# Side-chain edits to a minibinder against maltose O-acetyltransferase

The target was maltose O-acetyltransferase.

Target sequence: MKTEEFLEQMSAGRPATPGSELAEKMDELADEAIRLCMDLNSRYTTPEERVAIMARITGRQVPSSFRLFPPFTTDCGKHIRFGERVFVNSGCRFQDQGGITIGDDALIGHNVVIATLNHELDPERRATTVPQPVRIGERAWIGANATILPGVTVGEGAVVAAGAVVTKDVPPRTVVGGVPARVLREV

Starting binder sequence: MTKVLTVVVDREEFGLDKDHEVRVRFKSDPDESYPLTIPPDERFGTVQAVVDADKVSSLDDETIVEPA

The two are predicted to dock like this:
């Protein structure tokens, strides 16, 4: 299975069942992501080197204005898209098989987890994963230690308070916080 | 207005031969292409594309790789 075919099926929400061609490709891409993330995380890199390594990780163009502090890990890499002047702080973990899009000028705090896969709720089907995308709007600010769950859109200019677990969409220019996250105020 | 995109070509993902010269283009601006030589012992080639911000988006555009 080619990478672009895998990404199309992930975007379509296709479940990945154990032993399927889709699940085998997912494992292949995960192993590659581990190797590429080691290039990013195992030695000092310059800002320009980090952009180039991120382009290898994503397999697509990355704005040269992208900035990141390592360490960074991803479970695929190939389904991440970055806008201009995005900053990702250290310790972030993106599970991106379902798709992650991060708009211009977004700020991603330390140790942020973004998930795009759920396991089946039925324990007898637990090994099956179901992809749903995450979208982070332009100028959004994701606080340190926040967790963004599959299928969430964080609206433009929104703020996710530190430590929040975001289970549903965040309206534009809105501050959310807590576990589960709730609206706290307007920006 | 212009912006700069860092584009990486993976020889293995595109099934390229060794000692290959390629051109990189974006689906949304097919009339512009960027030359890239991937050294024979390198898996990855890197090029910085200076693009028209009104035509090419890092979020929505596809990269097309073709022989030079």
């Amino acid at each position: 299975m080619k990478t672009e075919e895998f990404l199309e099926q992930m975007s379509a929400g296709r479940p990945a069942t154990p032993g399927s061609e889709l699940a085998e490709k997912m494992d292949e891409l995960a192993d590659e992501a581990i190797r590429l993330c080691m290039d990013l995380n195992s030695r000092y890199t310059t800002p320009e080197e980090r952009v180039a390594i991120m382009a290898r990780i994503t397999g697509r163009q990355v704005p040269s204005s992208f900035r990141l502090f390592p360490p960074f890990t991803t479970d695929c890499g190939k389904h991440i898209r970055f806008g201009e002047r995005v900053f990702v702080n250290s310790g972030c973990r993106f599970q991106d098989q379902g798709g992650i899009t991060i708009g211009d000028d977004a700020l991603i705090g330390h140790n942020v987890v973004i998930a795009t896969l759920n396991h089946e709720l039925d324990p007898e089907r637990r090994a099956t994963t179901v992809p749903q995308p995450v979208r982070i709007g332009e100028r959004a600010w994701i606080g340190a230690n926040a967790t963004i769950l599959p299928g969430v859109t964080v609206g433009e200019g929104a703020v996710v308070a530190a430590g929040a677990v975001v289970t549903k969409d965040v309206p534009p220019r809105t501050v959310v916080g807590g576990v589960p996250a709730r609206v706290l105020r307007e920006v | 207005m212009t912006k700069v995109l860092t584009v990486v070509v993976d020889r293995e993902e595109f099934g390229l031969d060794k000692d290959h010269e390629v051109r990189v283009r974006f689906k949304s601006d097919p009339d512009e292409s960027y030359p890239l030589t991937i050294p024979p012992d390198e898996r990855f080639g890197t090029v910085q594309a200076v693009v028209d911000a009104d035509k090419v988006s890092s979020l929505d555009d596809e990269t097309i790789v073709e022989p030079a």

No experimental affinity data support what follows; structures and outcomes alike were computed predictions.

## p.Val4Thr

The first step placed threonine at binder Val4, a first-strand residue that lay against target Ser64 and hydrogen-bonded to it through the backbone. As modeled, the edit appeared to enhance binding over the starting design, and this variant became the baseline. Thr4 kept the same contacts, so they did not explain the gain. Threonine may have preserved valine's strand-favoring branched shape while better suiting a polar neighbor.

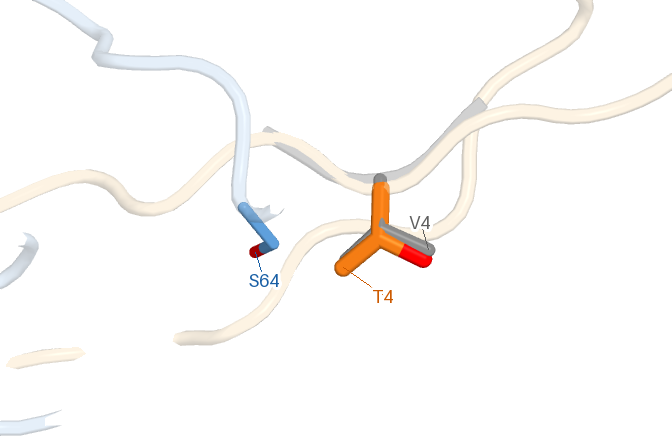
Close-up of p.Val4Thr, with the old side chain in gray, the new one in orange and target Ser64 in blue. In every panel, a dashed line is a polar contact in that particular model; the description keeps to bonds found in a majority of the models.

## p.Leu16Asp

Binder Leu16, a loop residue without consistent target contact, was changed to aspartate. The variant was predicted to bind far worse than the baseline and was dropped. It could not be placed reliably on the target. No direct contact explained this, although a charge in place of leucine may have disturbed the binder's own packing.

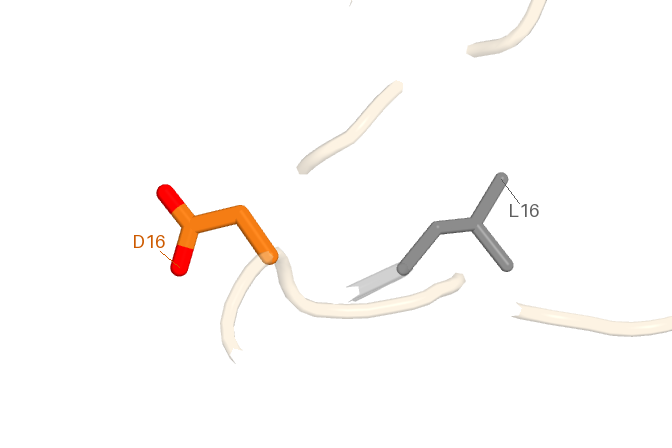
Close-up of p.Leu16Asp, with no target residue near enough to be drawn.

## p.Phe26Tyr

This edit added a hydroxyl to binder Phe26, which rested against target Gln61 from the second strand. On evaluation, the binder was predicted to bind much more weakly than the baseline. No dependable arrangement of the complex emerged, perhaps because the ring's surroundings offered the hydroxyl neither room nor a hydrogen-bonding partner.

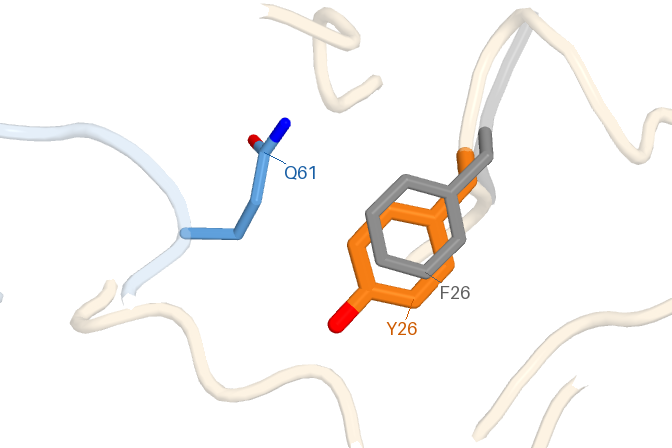
The p.Phe26Tyr variant laid onto the baseline pose, beside target Gln61.

## p.Lys3Arg

Binder Lys3, on the first strand and in contact with target Glu84, became arginine. With this edit, the binder was expected to hold the target about as tightly as the baseline, so lysine was retained. Arg3 kept the contact and added a salt bridge to Glu84. Competition from water may have left that ion pair with little net value.

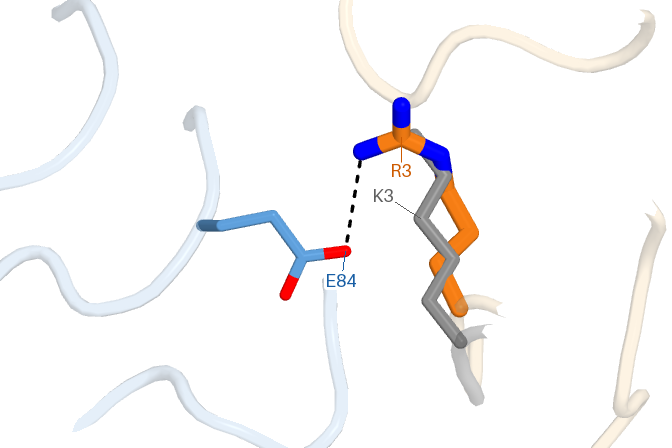
Close-up of p.Lys3Arg with target Glu84.

## p.Asp61Leu

Leucine replaced binder Asp61, a loop residue whose backbone hydrogen-bonded to target Gln61. In the model, the edit appeared to impair binding severely. The binder's position became uncertain. Because the original bond came from the main chain, the aspartate side chain plausibly mattered indirectly, by shaping the loop.

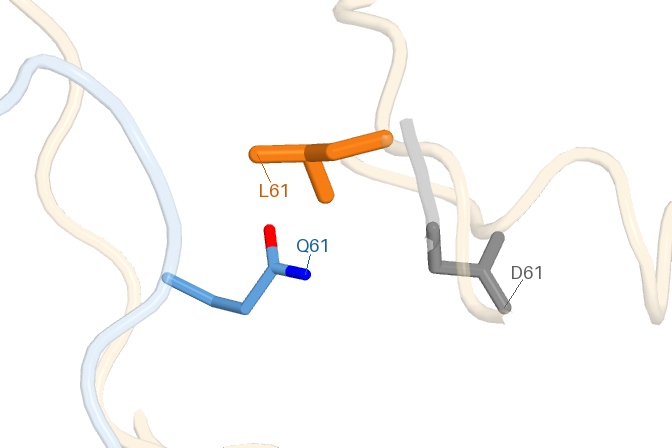
The p.Asp61Leu variant laid onto the baseline pose, beside target Gln61.

## p.Gln48Asn

Binder Gln48, which hydrogen-bonded to target Ser64 from the fourth strand, was shortened to asparagine. The variant brought no clear predicted gain or loss and was not carried forward. Asn48 made no lasting target contact, and binder Thr6 also lost its hydrogen bond to Ser64. These bonds therefore seemed to contribute little.

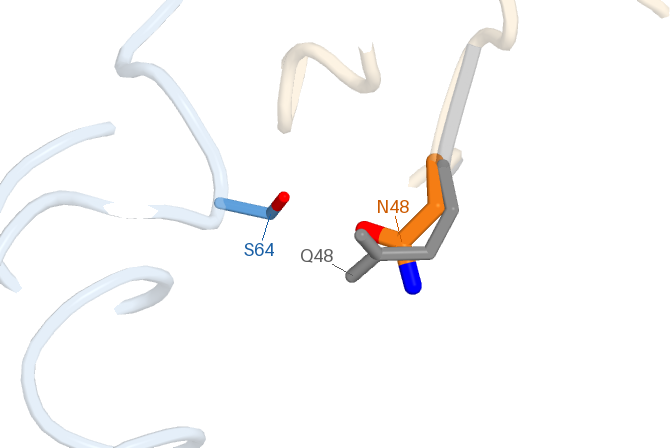
Close-up of p.Gln48Asn with target Ser64.

## p.Arg43Asn

This step put asparagine at binder Arg43, a loop residue that formed a salt bridge with Glu32 on a target helix. Once evaluated, the binder was expected to bind far more weakly than the baseline. It adopted no convincing bound orientation, probably because a short, neutral amide could supply neither arginine's reach nor its charge.

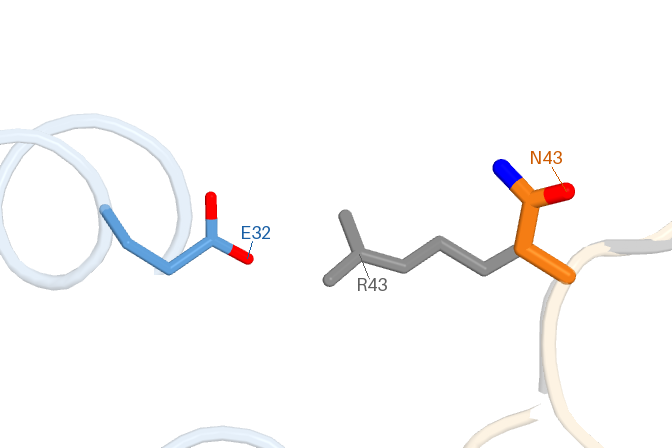
The p.Arg43Asn variant laid onto the baseline pose, beside target Glu32.

## p.Arg43Met

Binder Arg43, the partner of target Glu32, was next exchanged for methionine. For this edit, the prediction was much looser binding than the baseline. The complex was again poorly defined. Since a long neutral side chain failed as a short one had, the positive guanidinium group was the likely requirement.

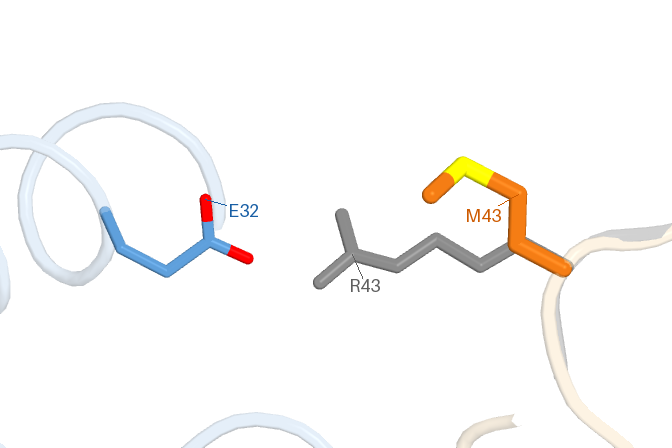
The p.Arg43Met variant laid onto the baseline pose, beside target Glu32.

## p.Ser57Tyr

Tyrosine replaced binder Ser57, a loop residue whose main chain hydrogen-bonded to target Gln61. When modeled, the edit appeared to weaken binding greatly. No trustworthy placement was found. A bulky ring may have been incompatible with the loop conformation that presented this backbone to the target.

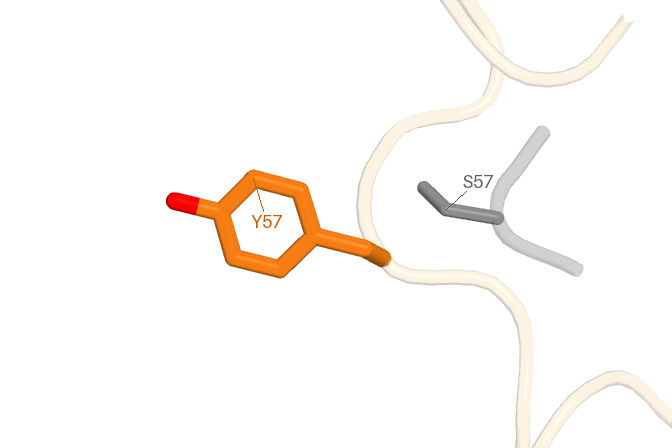
The p.Ser57Tyr variant laid onto the baseline pose, with no target residue near enough to be drawn.

## p.Phe44Leu

Binder Phe44, on the fourth strand, lay against the helical target residues Leu36 and Arg56 and was changed to leucine. The variant was set aside, with far worse predicted binding. Its location on the target was unresolved. Hydrophobicity alone seemed insufficient: a broad, flat ring can cover both a leucine and an arginine in a way that a smaller, branched side chain may not.

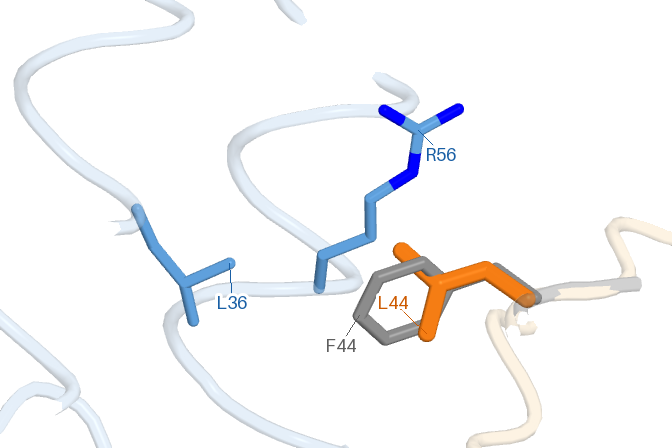
The p.Phe44Leu variant laid onto the baseline pose, beside target Leu36 and Arg56.

## p.Leu5Phe

Binder Leu5, which touched target Gln61 and Pro63 from the first strand, became phenylalanine. Evaluation predicted binding about as strong as the baseline, and leucine stayed. Phe5 touched the same residues. Binder Thr6 gained contact with target Ala52 and a backbone hydrogen bond to target Ser64, and binder Thr63 reached target Gln61. However, binder Ser57 and Ser58 lost their backbone bonds to that glutamine, so the changes may have canceled out.

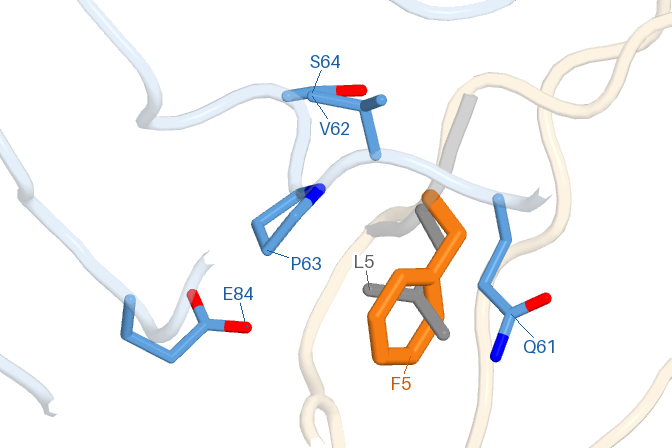
Close-up of p.Leu5Phe with target Gln61, Val62, Pro63, Ser64 and Glu84.

## p.Asp60Ile

Isoleucine replaced binder Asp60, a loop residue that only grazed target Arg81. With this edit, the binder was predicted to hold the target far more loosely. No reliable complex was obtained. So slight a contact hardly explained the loss, but aspartate may have supported the loop's turn or offered a favorable charge near Arg81.

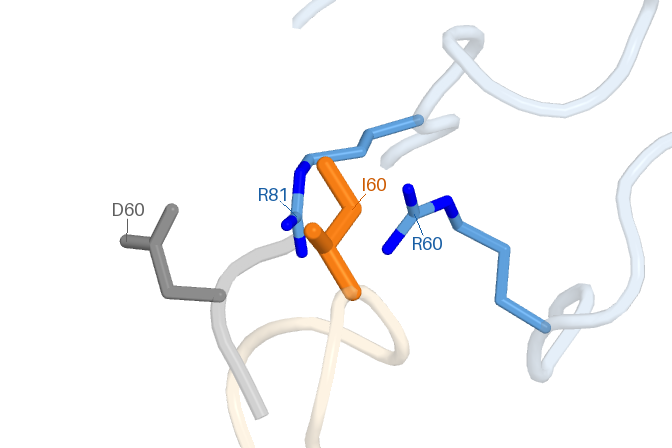
The p.Asp60Ile variant laid onto the baseline pose, beside target Arg60 and Arg81.

## p.Asp60Pro

Binder Asp60, with its marginal contact to target Arg81, was then changed to proline. The modeled edit appeared to impair binding sharply. The binding mode was again uncertain. Proline restricts the backbone, but the similar result with isoleucine pointed to the loss of aspartate itself as the shared cause.

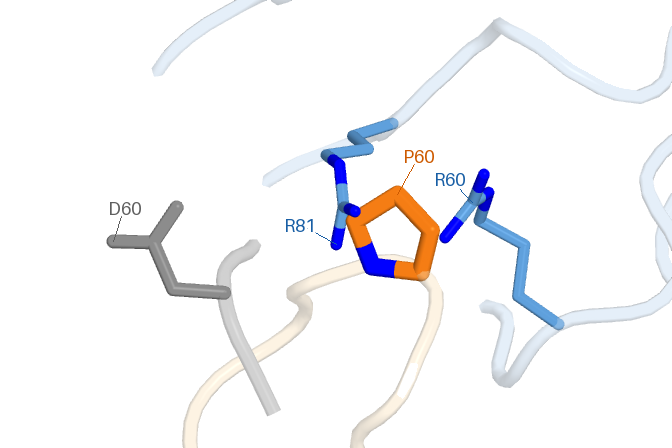
The p.Asp60Pro variant laid onto the baseline pose, beside target Arg60 and Arg81.

## p.Asp61Tyr

This step introduced tyrosine at binder Asp61, whose backbone bonded to target Gln61. The variant was predicted to bind far worse and was discarded. It had no well-supported position on the target. Aromatic and aliphatic replacements had thus fared alike, suggesting that the loop depended on a small, acidic residue here.

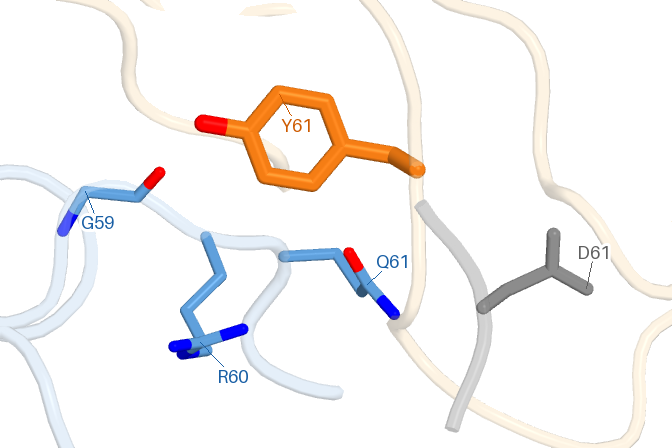
The p.Asp61Tyr variant laid onto the baseline pose, beside target Gly59, Arg60 and Gln61.

## p.Glu13Lys

Binder Glu13, a loop residue that lightly brushed target Thr3 in the baseline, was reversed in charge to lysine. On evaluation, computed binding was much weaker than that of the baseline. The binder could not be positioned with any certainty. The faint contact did not account for this, and altered electrostatics within the binder remained one possibility.

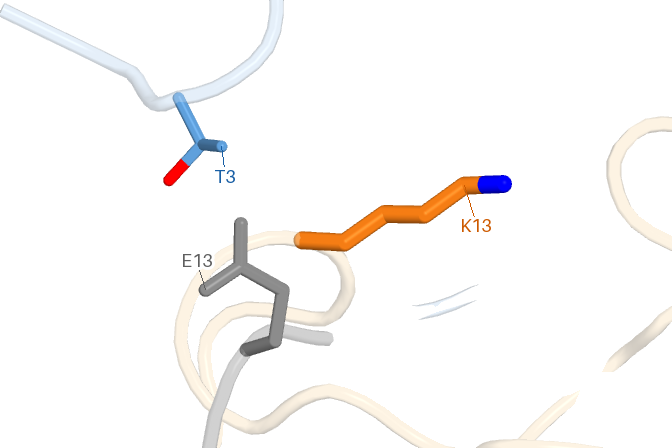
Close-up of p.Glu13Lys with target Thr3.

## p.Ser58Lys

Lysine replaced binder Ser58, a loop residue that sat against target Gly83, hydrogen-bonded to Glu84 and bonded through its backbone to Gln61. In this case, the prediction was far looser binding. Lys58 merely skimmed Gln61. Although binder Asp60 now leaned on target Arg81, the backbone bonds from binder Ser57 to target Gln61 and from binder Leu59 to target Arg81 disappeared. The long side chain probably did not fit serine's niche and displaced the loop.

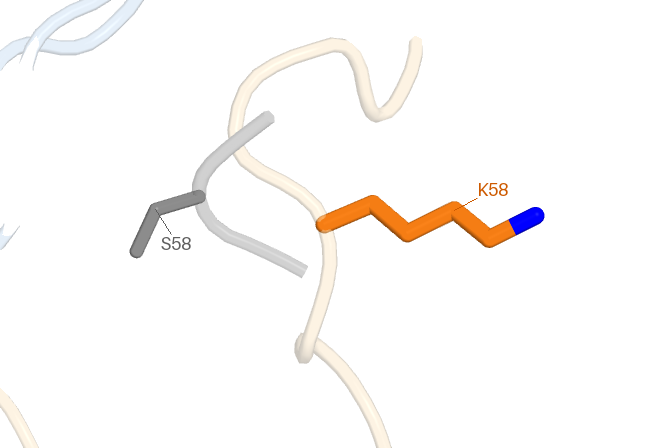
Close-up of p.Ser58Lys, with the baseline binder laid onto the new pose and no target residue near enough to be drawn.

## p.Val8Ala

Binder Val8, on the first strand, met the helical target residues Ala55 and Arg56 and was trimmed to alanine. As modeled, the edit appeared to enhance binding greatly, and the variant became the new baseline. Ala8 retained both partners, while binder Thr63 gained contact with target Gln61. The smaller side chain may have relieved crowding against the helix and let the binder sit more snugly.

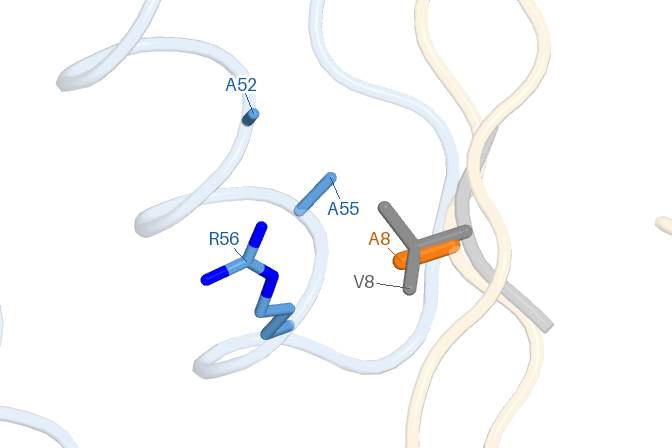
Close-up of p.Val8Ala with target Ala52, Ala55 and Arg56.

## p.Val4Thr/p.Val8Ala

The best design overall carried p.Val4Thr/p.Val8Ala. It was predicted to bind far better than the starting design, and its interface was modeled with confidence.

Final binder sequence: MTKTLTVAVDREEFGLDKDHEVRVRFKSDPDESYPLTIPPDERFGTVQAVVDADKVSSLDDETIVEPA

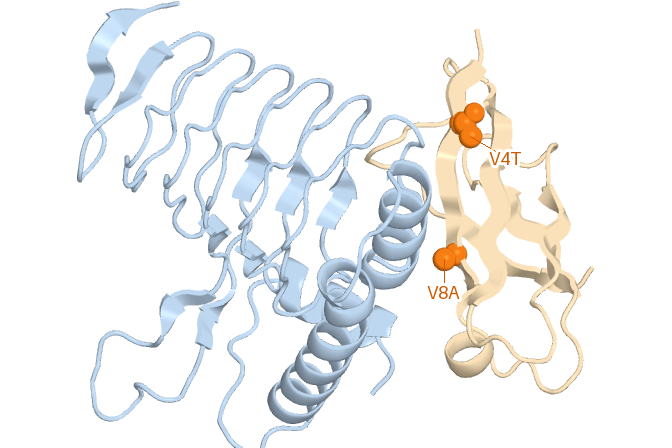
The whole final complex, with the target in pale blue, the binder in pale orange and the side chains of p.Val4Thr/p.Val8Ala as orange spheres.

The predictions favored a binder whose first strand paired with a target loop, with the backbones of binder Thr4 and Thr6 bonding to those of target Ser64 and Val62, respectively. Along this strand, they preferred threonine to valine at position 4 and, more strongly, the small alanine at position 8, facing target Ala55 and Arg56. Binder positions 3, 5 and 48 tolerated conservative edits, and even an added salt bridge brought no evident benefit.

Elsewhere on the binder, the predictions favored a positively charged arginine at position 43 opposite target Glu32, an aromatic ring at 44 against target Leu36 and Arg56, and phenylalanine rather than tyrosine at 26 beside target Gln61. The loop that set binder Leu59 against target Arg81, Phe82, Gly83 and Thr101 did best with small polar residues around that leucine: serines at 57 and 58 and aspartates at 60 and 61. The changes to avoid, by these predictions, were bulky or nonpolar replacements for those small residues, loss of the charge at 43 or the ring at 44, and drastic edits at binder Glu13 and Leu16, which mattered despite having little or no contact with the target.